User: A leucine on one of this target's helices lies among the side chains of a modelled nanobody. The target is a bacterial galactosyldiacylglycerol synthase, or possibly one domain of it.

Target sequence: MIKLKDKDTGLALDSITEEHLKFLVDQLEEESDEDQDYYLNQTTVDLFAAVDGADPALIDVLRKALNGREEMEIVWSRT

Starting nanobody: EVQLVESGGGVVQPGGSLRLSCVASRIDSSKYIMAWYRQTPGNQRDWLATINSRGTSIYADSVKGRFTVSRDNAKNTVYLQMNSLRPEDTALYYCRDETRGYWGQGTLVTVSS

The two are predicted to dock like this:
């Protein structure tokens, strides 16, 4: 179980699966820094939705997290 | 210093075509999500197209069917092919590294008779 948090507000977001996290890592390819902070914007989420094999459940979590904002950062952790 | 350098802008007649290039230096852009935006004076930058490392791409409705984003990872370059250009496409065009938040300095496209 992967917990997500909105970095700016500190609010907990929906949890995601390990497979969801792997998808995010593969798409964002952040290799040099902590892989726990991800920058997202509306177009990035739209791109994820267009990737073959994307899980609609993950896309829904990310859209809800943006909550009409143009951009945000998420923080993930394992529990 | 990381630089994204756009080129290929210019003056073109309505109905014409241009291909913009975005060359990354001091970073390997081939692994990252890249995008094109444009801006007219006094307005926010408008998103146009986004492409991931594997070539999956999406487009704003206003340019779908006329613009094509592509990449040549061997050259560390992303392209925007613009066809059927209209006067309202006149703008400063930017590429962006969507993963890391870097912007280019822009290349001007003017569509006018």
């Amino acid at each position: 179980m992967i917990k997500l948090k909105d970095k700016d507000t500190g609010l907990a977001l929906d949890s995601i699966t390990e497979e969801h996290l792997k998808f995010l890592v593969d798409q964002l390819e952040e290799e040099s820094d902590e892989d726990q902070d991800y920058y997202l914007n509306q177009t990035t989420v739209d791109l994820f939705a267009a990737v073959d094999g994307a899980d609609p459940a993950l896309i829904d979590v990310l859209r809800k997290a943006l909550n009409g904002r143009e951009e945000m950062e998420i923080v993930w952790s394992r529990t | 210093e990381v630089q994204l350098v756009e080129s290929g802008g210019g003056v073109v007649q309505p109905g014409g075509s241009l291909r913009l290039s975005c060359v990354a230096s001091r970073i390997d852009s081939s692994k990252y999500i890249m995008a094109w935006y444009r801006q007219t004076p006094g307005n926010q930058r408008d998103w146009l197209a986004t492409i991931n490392s594997r070539g999956t791409s999406i487009y704003a409705d206003s340019v779908k069917g006329r613009f094509t984003v592509s990449r040549d990872n061997a050259k560390n370059t992303v392209y925007l092919q613009m066809n059927s250009l209209r006067p309202e496409d006149t703008a400063l065009y930017y590429c962006r590294d969507e993963t890391r938040g870097y912007w280019g300095q822009g290349t001007l496209v003017t569509v006018s008779s």

How do the two meet?

Advisor: That leucine is target L47, and binder I33 in CDR1 and T50, N52 and I58 in CDR2 rest against it. CDR1 also meets the target's acidic loop around E29, while CDR3 reaches target L28, Y39, N41 and T43. Numbering runs sequentially along each chain and follows no antibody scheme. All structures and binding effects here are computed, not measured. Each variant is compared with the baseline, the best design up to that point.

User: What does N52Y do to the binder?

Advisor: Predicted affinity is much lower. Binder N52 hydrogen-bonds to target Q27 and lies against L47, whereas the tyrosine variant cannot be placed reliably on the target. The ring is probably too large for a space that suits a short amide.

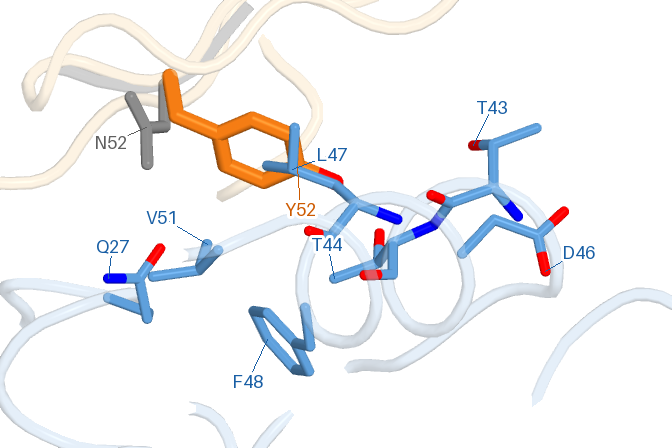
N52Y is overlaid on the earlier pose near target Q27 and L47, with the old side chain gray, the new one orange and target residues blue. Throughout, dashed lines are the polar contacts of just the one model drawn; the description keeps to bonds found in a majority of the models.

User: What about T56I together with R96Y?

Advisor: The pair is predicted to diminish binding sharply. In the baseline, binder T56 rests on target A50 and V51, and binder R96 hydrogen-bonds to target Y39. The variant has no dependable bound structure, and either change could be responsible.

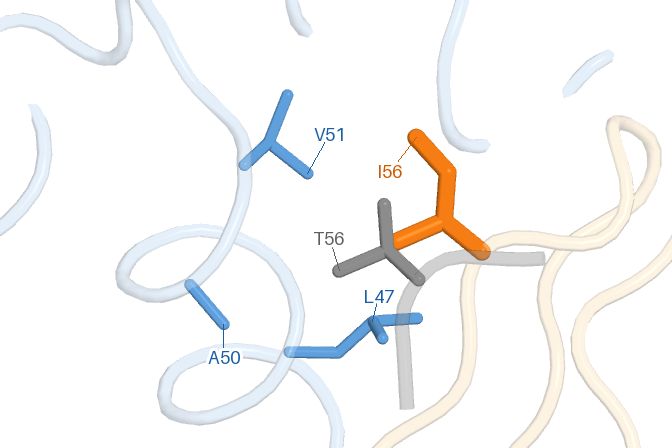
T56I is shown beside target L47, A50 and V51.

User: And R96M with T99H?

Advisor: Predicted affinity is lower. Methionine cannot reproduce the arginine's hydrogen bond to target Y39, and histidine puts a ring where binder T99 meets target L28. Both are plausible costs, but the variant's placement is too uncertain to show its contacts.

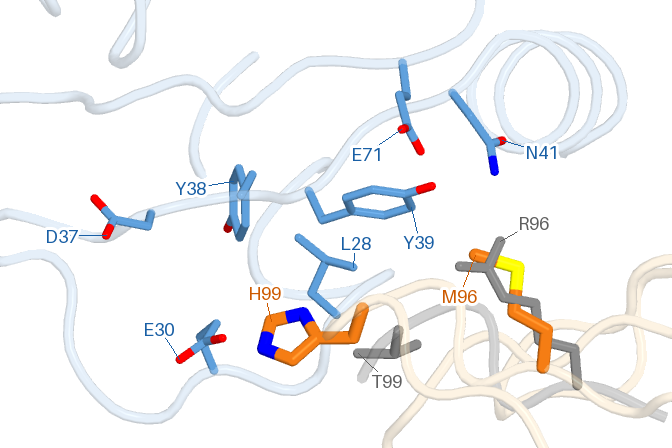
R96M and T99H appear with target residues including L28, E30 and Y39.

User: How does S57N fare?

Advisor: Predicted affinity is essentially unchanged, and the change is not kept. Serine and asparagine both only graze target L47, which suggests that this side chain contributes little to the interface.

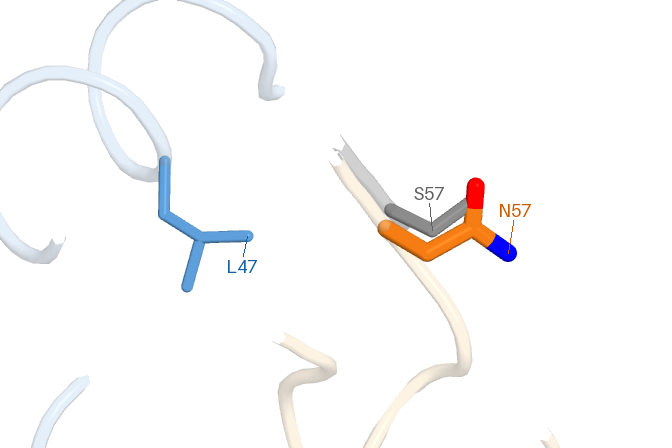
S57N is drawn with target L47.

User: What happens with T56Y?

Advisor: It is predicted to diminish binding greatly. The compact threonine sits against target A50 and V51 at the end of the helix, and with tyrosine no convincing complex emerges. A large aromatic group may not fit so close to the helix.

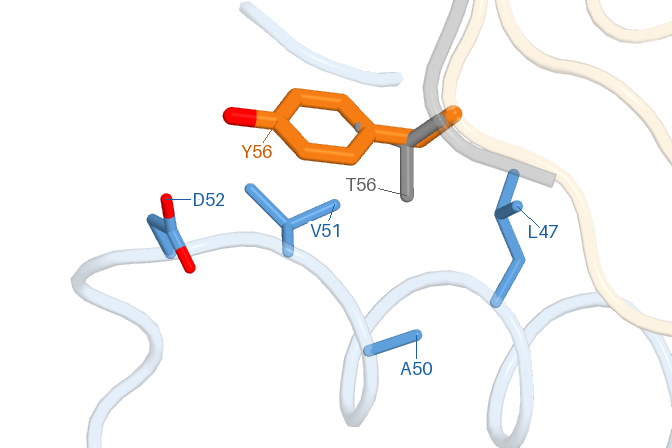
T56Y is seen near target L47, A50, V51 and D52.

User: Suppose N52Y is combined with R96I?

Advisor: Predicted affinity is far lower. The side chains that hydrogen-bond to target Q27 and Y39 are both replaced, and the binding geometry becomes uncertain. N52Y is very costly alone, so this says little about isoleucine at binder position 96.

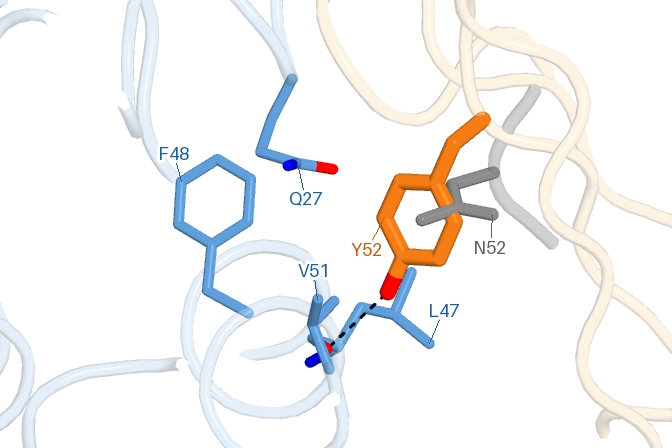
N52Y is shown among target Q27, L47, F48 and V51.

User: What is the effect of I58S?

Advisor: This change is predicted to diminish binding severely. Binder I58 lies across target D46 and L47, while the serine variant finds no reliable position. A small polar side chain would likely leave that part of the helix uncovered.

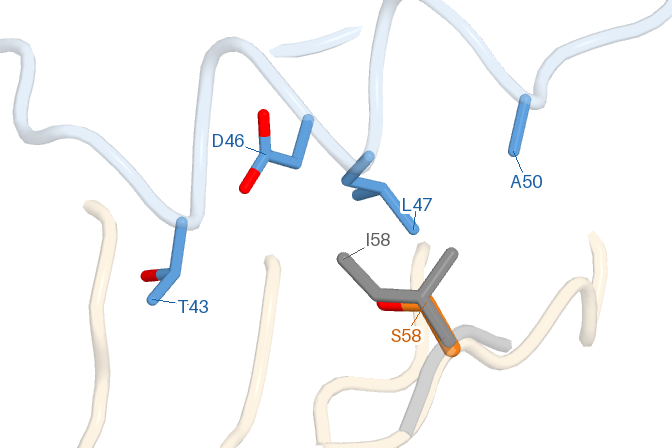
I58S is superimposed on the earlier pose beside target T43, D46, L47 and A50.

User: How about I33M plus T56Q?

Advisor: The variant's predicted affinity is much lower. Binder I33 contacts target L47, and binder T56 contacts target A50 and V51. Both changes trade a branched side chain for a longer, more flexible one that may fit less snugly, but their effects cannot be separated and the new contacts are unclear.

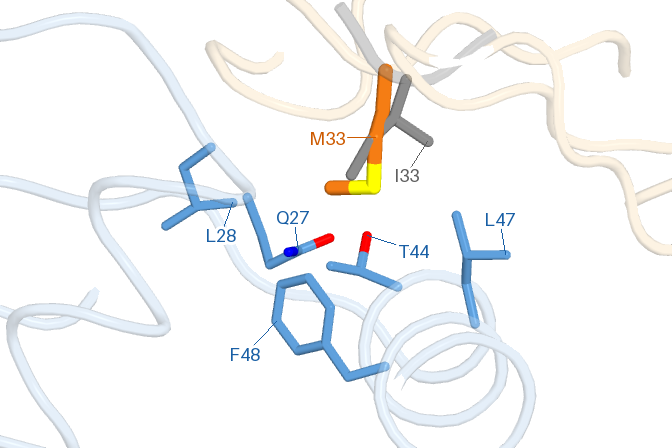
I33M appears with target Q27, L28, T44, L47 and F48.

User: What does T50W give?

Advisor: It gives far lower predicted affinity. Binder T50 touches target L47, and the tryptophan variant cannot be positioned with confidence. Although tryptophan can pair well with leucine, there is probably no room for it here.

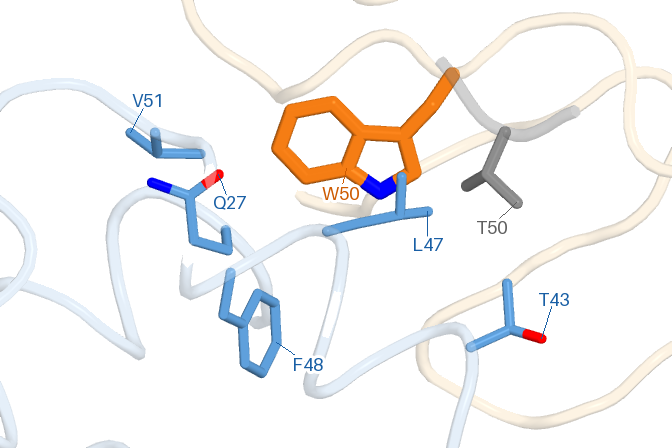
T50W is drawn near target residues including T43, L47 and F48.

User: And T99D?

Advisor: Aspartate is predicted to diminish binding. Binder T99 rests against target L28, but D99 only brushes target L28 and Y39. Losing threonine's methyl group plausibly costs nonpolar contact, and a negative charge may be unwelcome near target E29 and E30.

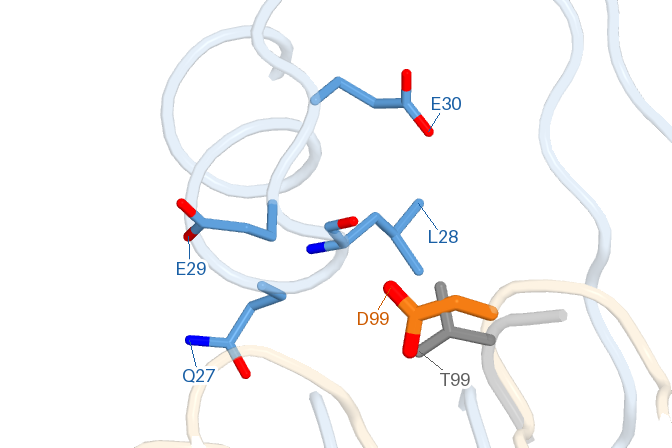
T99D is shown alongside target Q27, L28, E29 and E30.

User: What comes of K31E with T56A?

Advisor: Predicted affinity is much lower. Binder K31 touches target E29 and forms a salt bridge with target E31, so reversing its charge could cause repulsion. Alanine at binder position 56 also offers less surface to target A50 and V51. With no trustworthy structure for the variant, neither explanation can be singled out.

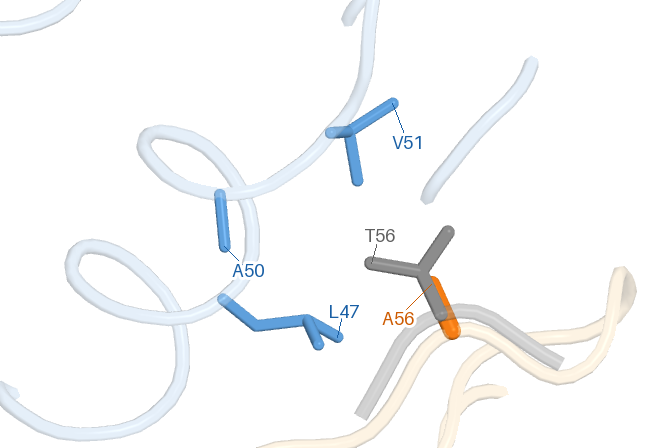
T56A is seen with target L47, A50 and V51.

User: How does I58Q compare with the baseline?

Advisor: It is predicted to diminish binding strongly. The isoleucine's fit against target D46 and L47 gives way to an ill-defined complex. Glutamine is much larger than serine yet also fares badly, suggesting that this position needs isoleucine's nonpolar character or shape.

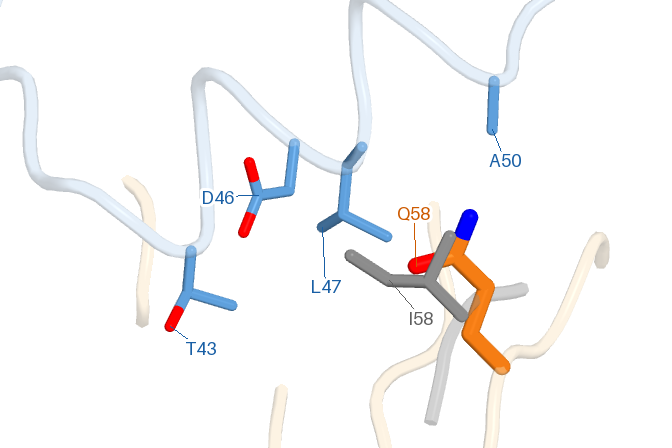
I58Q is laid over the earlier pose near target T43, D46, L47 and A50.

User: What about S53K and T99V together?

Advisor: Predicted affinity is higher, and this variant becomes the baseline. Binder S53 has no consistent partner, whereas K53 hydrogen-bonds to the backbone of target D26. Binder V99 keeps the contact with target L28, although binder E98 loses its hydrogen bond to target T43. Lysine may suit this acidic surface, and valine keeps threonine's shape while presenting a methyl in place of a hydroxyl. Either change, or both, could supply the gain.

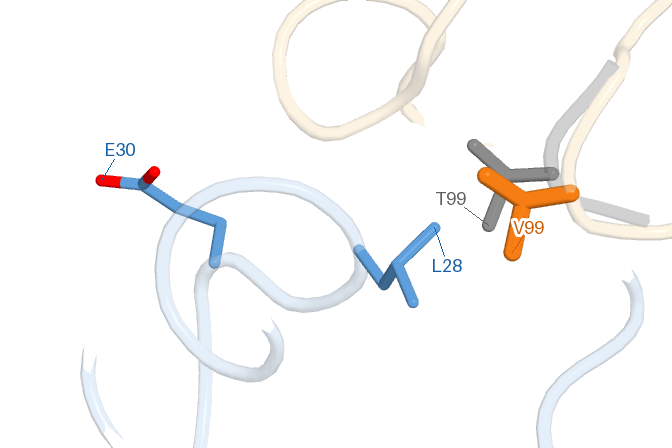
T99V is shown beside target L28 and E30.

User: What does G101P do on that baseline?

Advisor: It is predicted to boost binding greatly, so it joins S53K and T99V in the baseline. Glycine makes no lasting contact, but proline lies against target Y39. Elsewhere, binder Y32 gains contact with target L28 and a hydrogen bond to the backbone of target E30. Proline rings often sit well on aromatic side chains, and the restricted backbone may also steady CDR3.

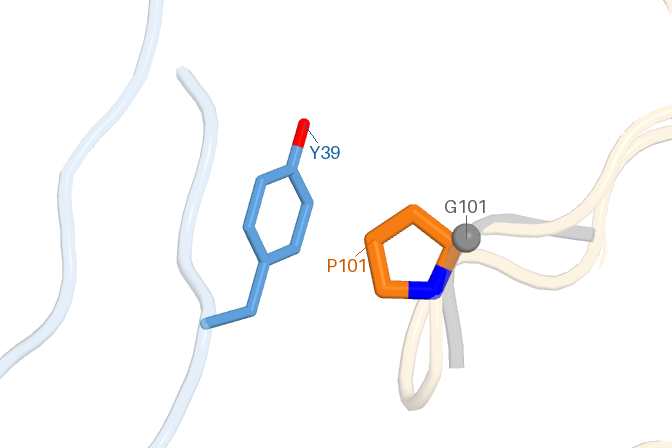
G101P is drawn with target Y39.

User: And R54G with E98D?

Advisor: Predicted affinity is far lower. Binder R54 only skims target Q27, and glycine has no regular contact. Binder E98 hydrogen-bonds to target N41, whereas D98 merely grazes target T44. Binder K53 gains contact with target Q27, but binder Y32 and V99 come away from target L28, and Y32 loses its bond to the target E30 backbone. This pair alone cannot show which change matters more.

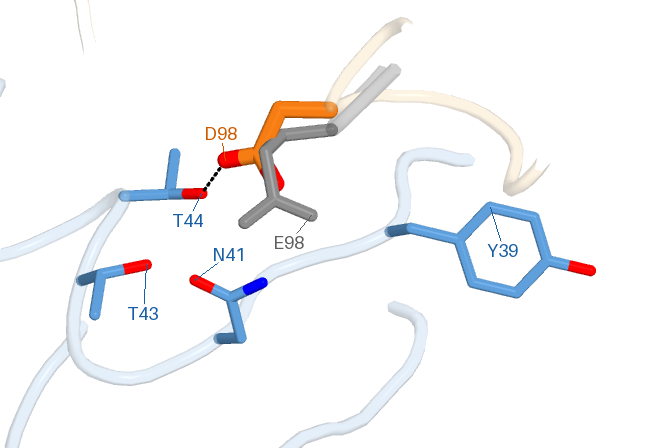
E98D appears among target Y39, N41, T43 and T44.

User: How do Y32L and T50R fare together?

Advisor: They are predicted to diminish binding steeply. Binder Y32 lies along target L28, E29 and E30, and leucine lacks both its ring and its hydrogen-bonding hydroxyl. Arginine puts a long, charged side chain where binder T50 meets target L47. Either could be disruptive, and the variant's bound arrangement is unresolved.

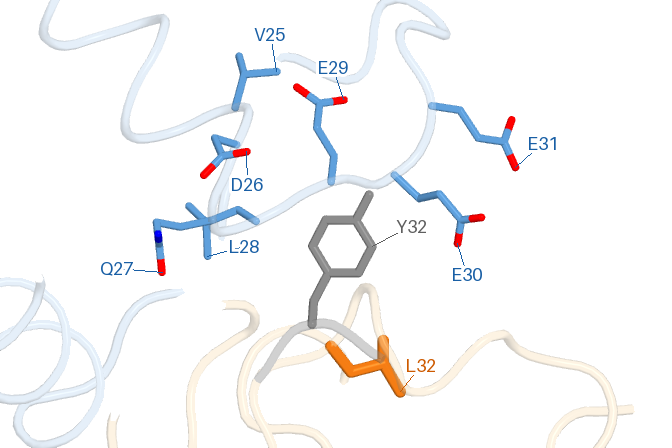
Y32L is overlaid on the earlier pose beside target residues V25 through E31.

User: What does E98D do alone?

Advisor: Predicted affinity is much lower, so R54G is not needed for a large loss. The hydrogen bond to target N41 disappears, leaving only glancing contact with target Y39 and T44. Binder Y32 also loses its contacts with target L28 and E29 and its bond to the E30 backbone. New contacts from binder K31 to target E30, and from binder K53 to target Q27 and the E29 backbone, do not compensate. Aspartate keeps the charge but is one carbon shorter, so reach appears to matter.

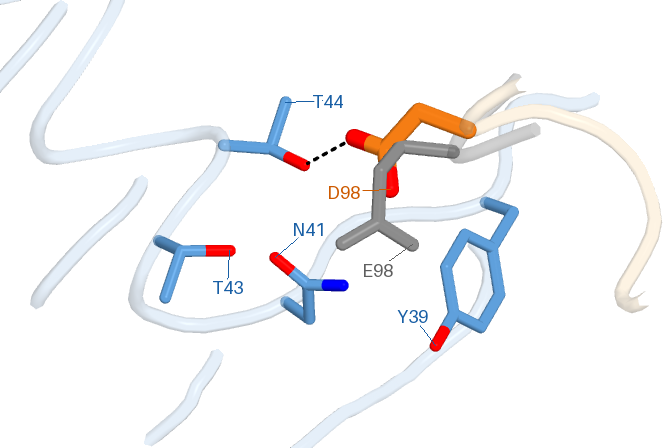
E98D is shown near target Y39, N41, T43 and T44.

User: What happens with I51L?

Advisor: It is predicted to diminish binding. Binder I51 hardly reaches target L47 and leucine has no stable contact, so the local contacts explain little. Binder K53 gains contact with target Q27, while binder Y32 loses target L28, E29 and its bond to the E30 backbone. The isoleucine may help position the binding loops indirectly.

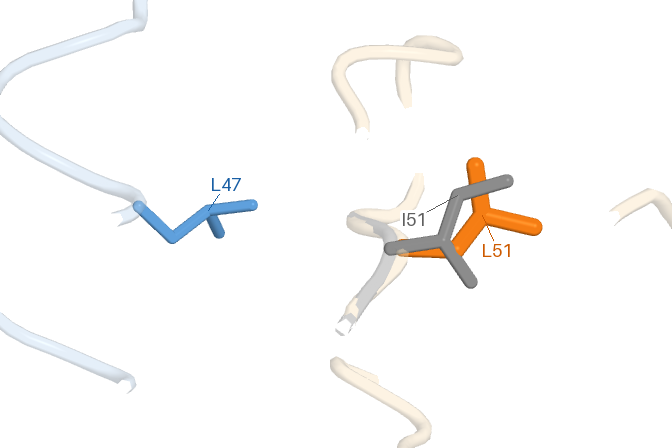
I51L is seen with target L47.

User: And T50E?

Advisor: Predicted affinity is far lower. Threonine sits against target L47, and the glutamate variant has no well-defined placement. Burying a charge against leucine is probably costly, but since tryptophan also fares badly, excess size may be the shared problem.

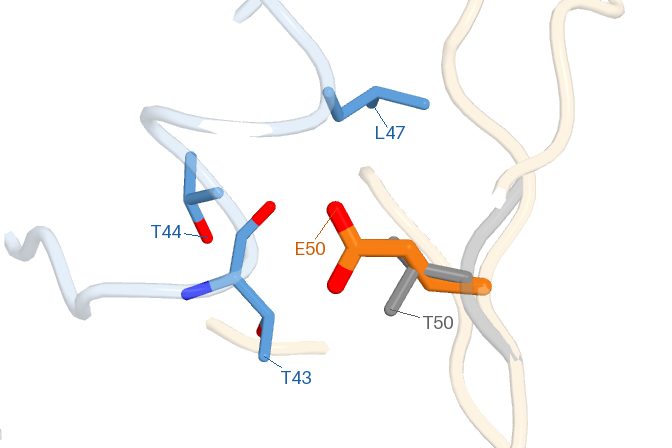
T50E is superimposed on the earlier pose near target T43, T44 and L47.

User: Which design is best overall?

Advisor: The design carrying S53K, T99V and G101P is best, with much higher predicted affinity than the start and a confidently modelled interface.

Final sequence: EVQLVESGGGVVQPGGSLRLSCVASRIDSSKYIMAWYRQTPGNQRDWLATINKRGTSIYADSVKGRFTVSRDNAKNTVYLQMNSLRPEDTALYYCRDEVRPYWGQGTLVTVSS

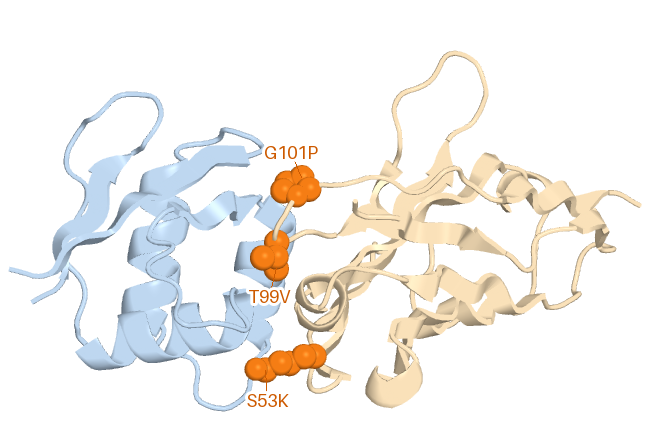
The whole final complex shows the target in pale blue and the binder in pale orange, with side chains that differ from the start as orange spheres.

User: What does this target want from a binder?

Advisor: The predictions favor a close fit around target L47, made by nonpolar I33 and I58 and compact T50, N52 and T56 on the binder. Single changes argue against large aromatics at 50, 52 and 56, glutamate at 50, and polar residues at 58. They also favor keeping the neighboring I51. The case for I33 is less direct, because it changes only in a pair.

At the target's strand residues, the predictions favor proline at binder position 101 against target Y39, and a glutamate at 98 long enough to reach target N41. Binder R96 also hydrogen-bonds to target Y39, though its contribution is never isolated.

Along target D26 to E30, the favored design has binder Y32 lying on the loop and bonding to its backbone, binder V99 against target L28, and binder K53 forming a salt bridge with target D26 in the final model. K53 and V99 are supported only as a pair. The predictions favor meeting this acidic stretch with positive or neutral side chains, avoiding aspartate at 99, and covering the target's leucines without crowding them.